User: The target is an HPt domain-containing protein from Eubacteriales.

Target sequence: MTLKEAYEKLGGDYADTTCRIGEDMLLRLIGILLKDSNYTDICTSLKQQDYEAAFRAAHTLKGVTLNLGLSSLADKTAKLVETLRSVQDTNDIHLAFTDFDSAYRDMDTVFSELLASLALGGVKQ

Starting nanobody, numbered sequentially along the chain: QLQLVESGGGLVQAGGSMRLSCAASRNFYNYVMGWHRQAPGKQRELVAKIFRHVKRYADSVKGRFTISRDNTKNTVYLQMNSLKVEDTAVYYCAAADLNGTDHYWGQGTQVTVSS

A model of the two together, with the target as the first chain:
């Protein structure tokens, strides 16, 4: 699987993003995204009903996904952010989280497959 | 530095099973972990690799070998079933970080499959 194919699967903008950043830097930033704690922080904060902390983590993750041209995930993250900005109905948070979580796990799966396909193919001592 | 130590190798009869372990010196959640092997006179080859929930296998071991991890013990396993004489090799644990060009290797453990 190529980086271009991964972006196509995720509904991202490969051409614009690689034009701005370059493919090598983009691969590096994808690795950093997969190490990022904001997803786990969202999940933990929501379990604790700490909606301010969930908002901050979701808002940060939204910015990261936009910078990396992951438009589909960014849209769902943005919807989650808006439900957390001023909590009125926790059902809205749950519904937005479900859509966000599905998209995030798809991204994690696709990029994990991409990075695993590239690693340990050529090994130095 | 990530240090890797293999264990569990030895002598086994063809058709038998064996489990290899690889203990890492620290958390490897953000590393691609793998098992390679080198038979006498042959090049080192990838056997299996794991990154989080993604697993990949060489065609020669699919359906017989299973890679797994225990993050609480910082350990990667290779369960080898239906062993064949051609599985005889030194098995190495390997790790690569997500962003780096650096790879880490263990010292290796001998697996010998007798007919």

Model: Every gain, loss or unchanged result described here, like every structure, is a computational estimate rather than a measurement.

User: What does Leu98Phe do in the binder's CDR3?

Model: Leu98Phe gives a much better predicted binder and becomes the parent sequence. The leucine lies against target Gly31, Lys35 and Leu115, whereas the phenylalanine concentrates on Leu115. Elsewhere, binder Val32, Lys49 and Phe51 gain contacts with target Ala116, Leu120 and Leu115, respectively. Binder Asn30 eases off target Lys35, and binder His36 loses a hydrogen bond to the target backbone. The ring may help the whole binder settle onto this nonpolar patch.

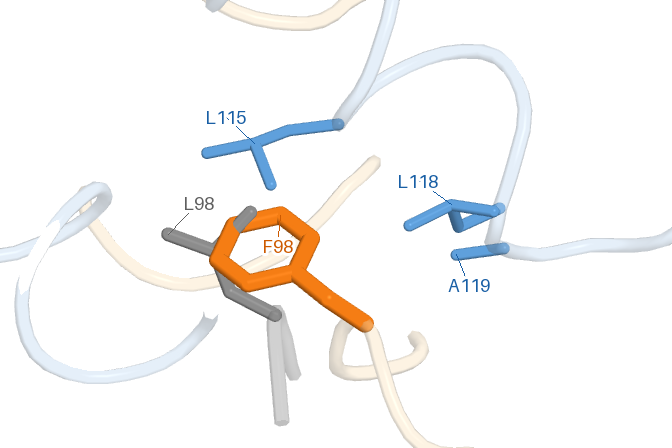
Leu98Phe, with the old side chain gray, the new one orange, and target Leu115, Leu118 and Ala119 blue. Throughout, dashed lines are the polar contacts of just the one model drawn; the text goes by what most predictions agree on, which may be fewer bonds.

User: What about Asn30Tyr in CDR1?

Model: This variant is a much poorer predicted binder than the parent sequence. Tyrosine rests against target Lys35, which asparagine only grazes, but binder Val32 loses target Ala116 and binder His103 loses target Leu120. The new contact seems to come at the expense of more useful nonpolar packing.

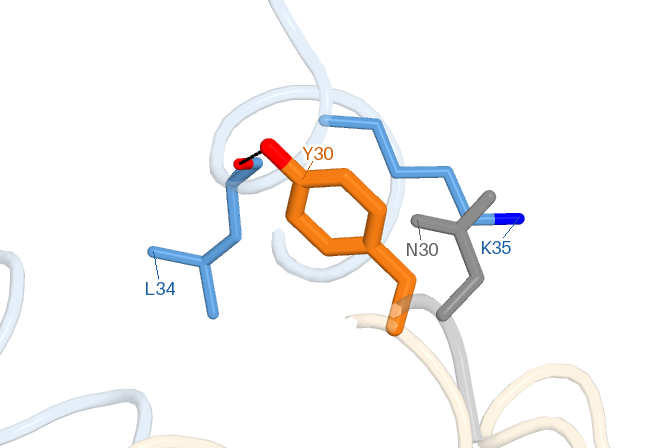
Asn30Tyr beside target Leu34 and Lys35.

User: How does Asn99Pro in CDR3 fare?

Model: It makes a much poorer predicted binder. Proline sits more firmly against target Arg28 than asparagine does, but binder Arg52 loses its hydrogen bond to target Ser112. Proline restricts the backbone, which may not suit this loop.

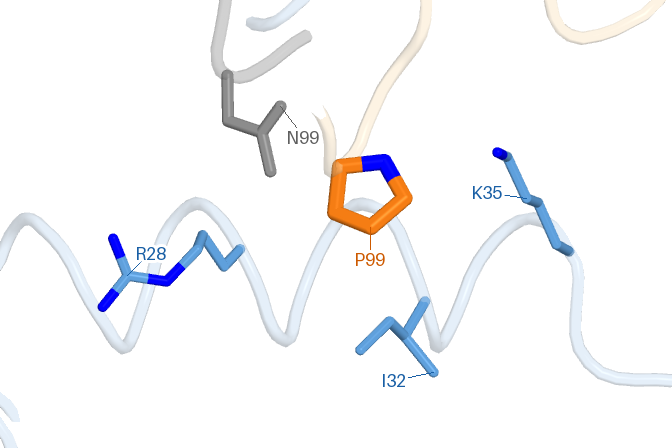
Asn99Pro with target Arg28, Ile32 and Lys35.

User: And Ala94Val, at the base of CDR3?

Model: The result is a far poorer predicted binder. Either side chain touches target Leu120, but with valine present, binder His36 and His103 both lose that leucine. The branched side chain probably crowds the space it occupies.

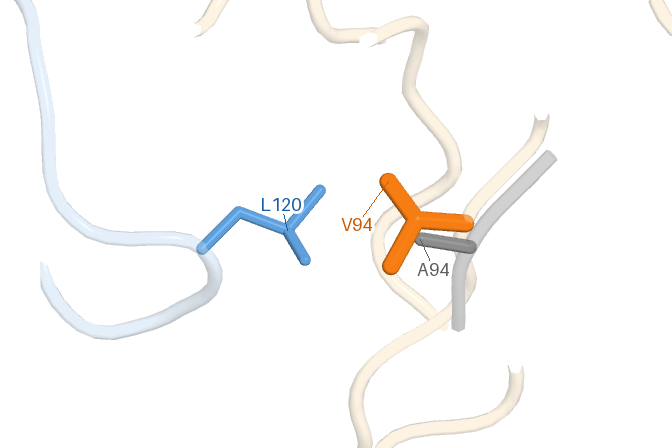
Ala94Val next to target Leu120.

User: What happens with Gly34Asn in CDR1?

Model: Gly34Asn is a much poorer predicted binder. The glycine lies just within reach of target Leu120, so a side chain may not fit there. The variant cannot be placed reliably on the target, leaving its contacts unknown.

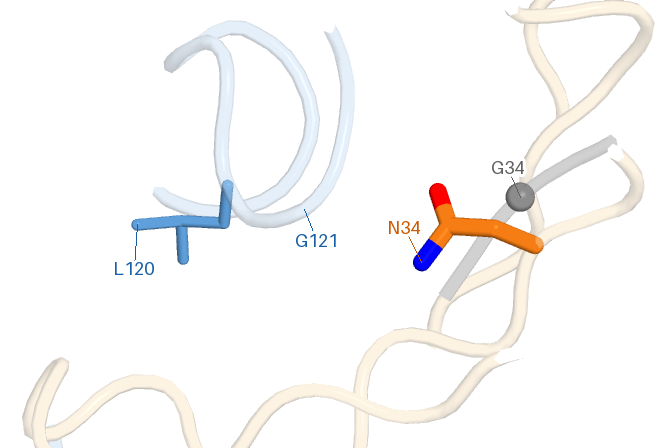
Gly34Asn with target Leu120 and Gly121.

User: What does Phe51Tyr do in CDR2?

Model: It yields a better predicted binder and joins Leu98Phe in the parent sequence. Both rings lie across target Ser112, Leu115 and Ala116, so the contacts do not explain the gain. The added hydroxyl may suit a partly polar surface while the ring keeps its packing.

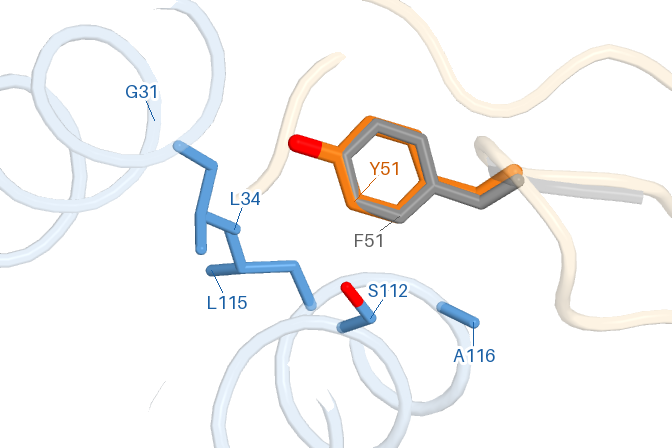
Phe51Tyr among target Gly31, Leu34, Ser112, Leu115 and Ala116.

User: How does Asn99Pro behave in this new parent sequence?

Model: Again it produces a much poorer predicted binder. Light contacts with target Asp24 and Arg28 give way to closer packing on Arg28, while binder Lys49 loses target Leu120. The same outcome in both backgrounds suggests that the loop tolerates proline poorly here.

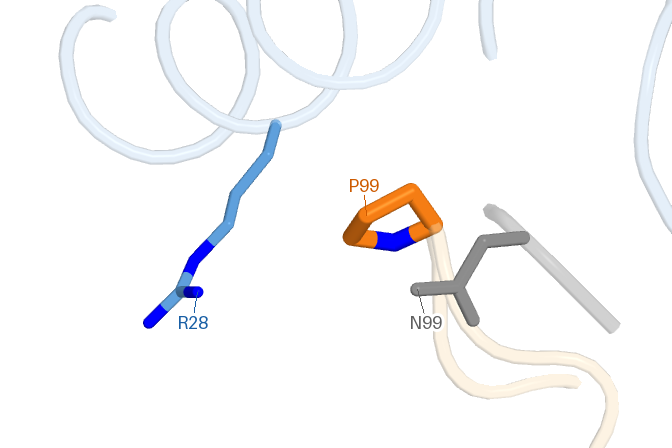
Asn99Pro beside target Arg28.

User: And its neighbour, Gly100Ile?

Model: That variant is a far poorer predicted binder. Neither residue makes lasting contact with the target, so direct packing offers no explanation. CDR3 may need a backbone shape that glycine adopts more easily than isoleucine.

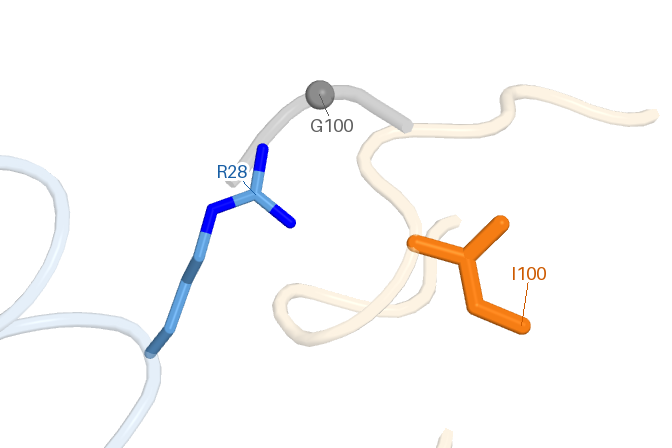
Gly100Ile shown with target Arg28.

User: What comes of Met33Val in CDR1?

Model: A much poorer predicted binder results. Both residues only brush target Leu120, but binder Lys49 loses that leucine and binder Val54 loses target Ala116. The effect is probably indirect, with methionine supporting the fold beneath the binding surface.

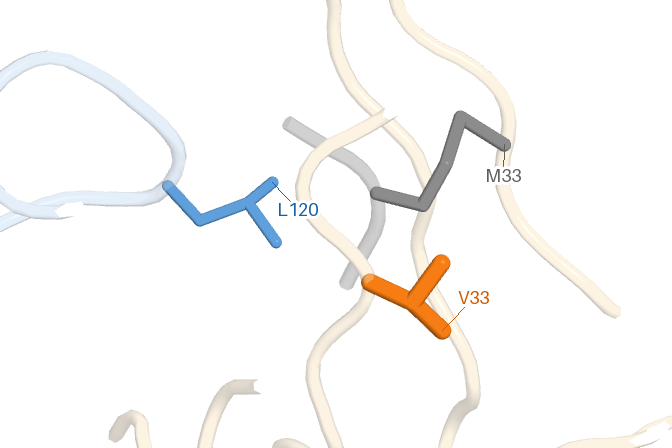
Met33Val near target Leu120.

User: How about Ala96Phe in CDR3?

Model: Ala96Phe makes a far poorer predicted binder. The alanine sits directly against target Leu120, and the variant has no dependable modelled arrangement on the target. A ring is plausibly too large for the space the methyl group fills.

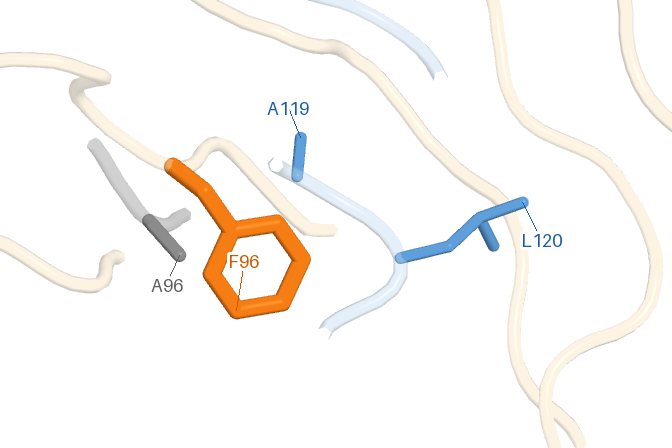
Ala96Phe with target Ala119 and Leu120.

User: What is the effect of Phe98Tyr?

Model: It is a poorer predicted binder, so Phe98 stays. Both rings contact target Leu115, and no change in contacts accounts for the drop. One possibility is that the hydroxyl gives up water near this nonpolar patch without finding a hydrogen-bond partner.

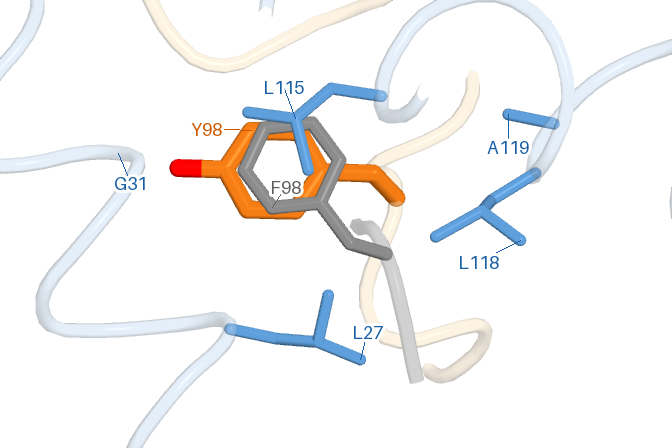
Phe98Tyr among target Leu27, Gly31, Leu115, Leu118 and Ala119.

User: And Arg56Lys in CDR2?

Model: This is about as good a predicted binder as the parent sequence, which keeps Arg56. Lysine forms a salt bridge with target Glu113, a residue the arginine scarcely reaches. Such pairs often add little at a protein surface, where water competes for both charges, and that may apply here.

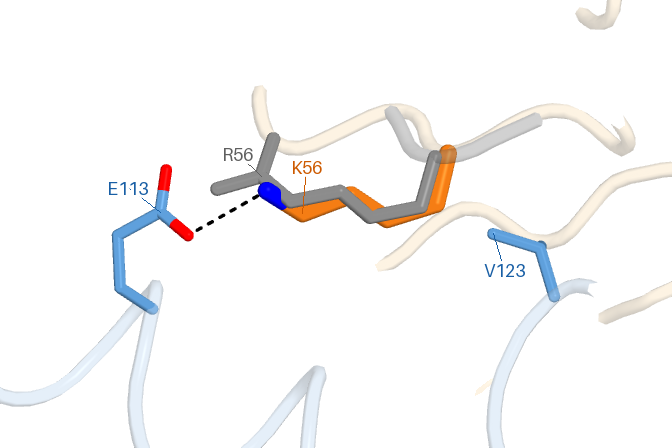
Arg56Lys with target Glu113 and Val123.

User: What does Ala96Asp do?

Model: It gives a much poorer predicted binder. Aspartate keeps the contact with target Leu120 and adds one with target Ala119, while binder Lys49 loses Leu120. Burying a negative charge against these nonpolar residues probably costs more than the added contact returns.

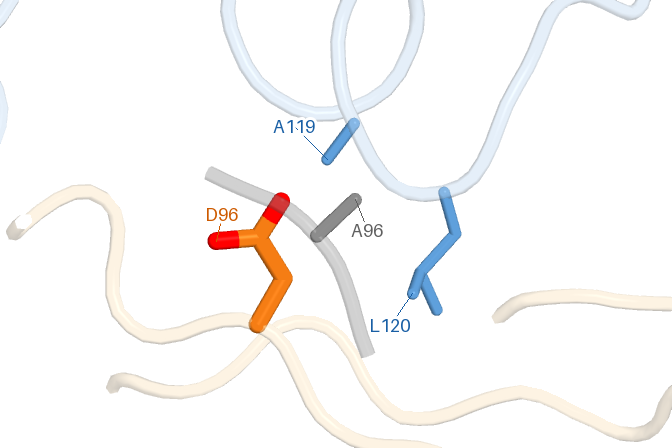
Ala96Asp beside target Ala119 and Leu120.

User: How does Val32Ala in CDR1 turn out?

Model: The variant is a far poorer predicted binder. Valine spans target Ala116, Ala119 and Leu120, whereas alanine only skims the latter two. Binder Ala94 and His103 also lose target Leu120, suggesting that valine's bulk helps hold that leucine in place.

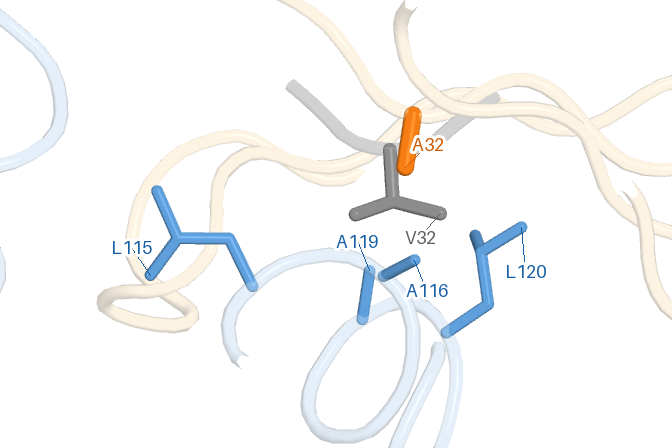
Val32Ala with target Leu115, Ala116, Ala119 and Leu120.

User: What about Gly34Met?

Model: Gly34Met leaves a much poorer predicted binder. Glycine allows a faint contact with target Leu120, while with methionine no trustworthy placement emerges. Since polar asparagine and nonpolar methionine fare alike, lack of room is the likelier cause than polarity.

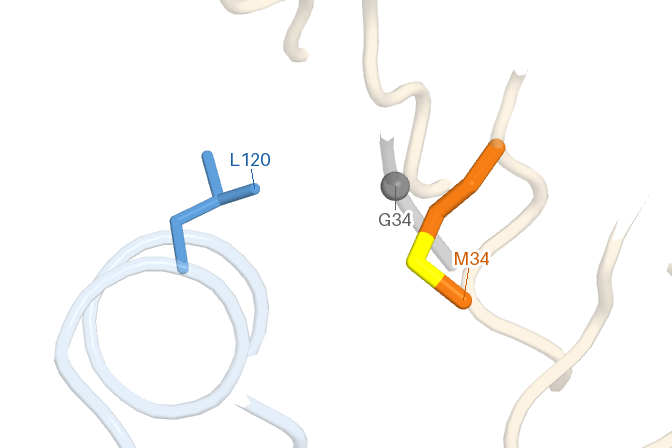
Gly34Met near target Leu120.

User: And Ala96Tyr?

Model: It too is a much poorer predicted binder. The modelled complex is too uncertain to show what replaces alanine's contact with target Leu120. Together with the phenylalanine and aspartate variants, it suggests that this position needs a small, uncharged side chain.

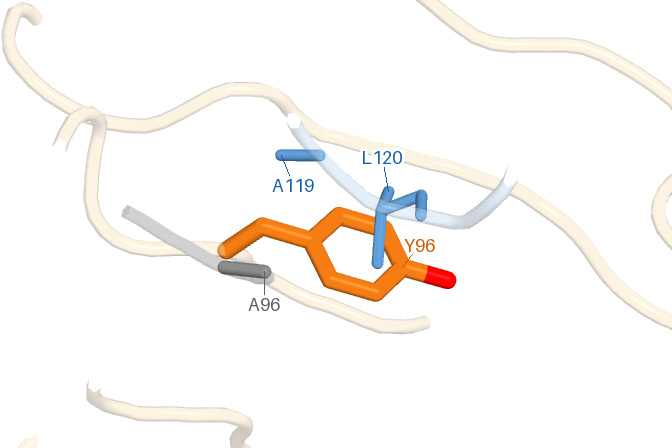
Ala96Tyr laid onto the parent sequence's pose, with target Ala119 and Leu120.

User: Which design is best overall, and what does this target want from a binder?

Model: The best is Leu98Phe/Phe51Tyr, a much better predicted binder than the starting nanobody, with an interface modelled at moderate confidence.

Its sequence: QLQLVESGGGLVQAGGSMRLSCAASRNFYNYVMGWHRQAPGKQRELVAKIYRHVKRYADSVKGRFTISRDNTKNTVYLQMNSLKVEDTAVYYCAAADFNGTDHYWGQGTQVTVSS

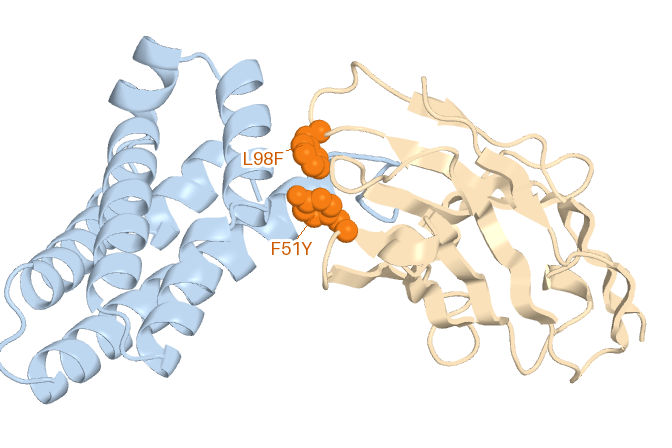
The whole final complex, with the target pale blue, the binder pale orange and the Leu98Phe/Phe51Tyr side chains as orange spheres.

The predictions favor a close fit around target Leu120, supplied by binder Val32, His36, Lys49, Ala94, Ala96 and His103. Size appears to matter in both directions: binder position 32 does better with valine than alanine, while positions 34, 94 and 96 do best with their original glycine or alanine.

They also favor aromatic rings against target Leu115, with phenylalanine at binder position 98 and tyrosine at 51, and binder Val54 lying nearby on target Ser112, Glu113 and Ala116. Polar contacts border this packing, though no variant tests the main ones directly. Binder Lys49 hydrogen-bonds to the target backbone at Ala116, Ala119 and Gly121. Binder Arg52 forms a salt bridge with target Asp108 and hydrogen-bonds to target Ser112 and the backbone of target Leu34.

The predictions argue against extra bulk or negative charge beside target Leu120, and against tyrosine at binder position 30, valine at 33, proline at 99 or isoleucine at 100. They favor preserving the fit around target Leu115 and Leu120 over adding contacts at the edge of the interface.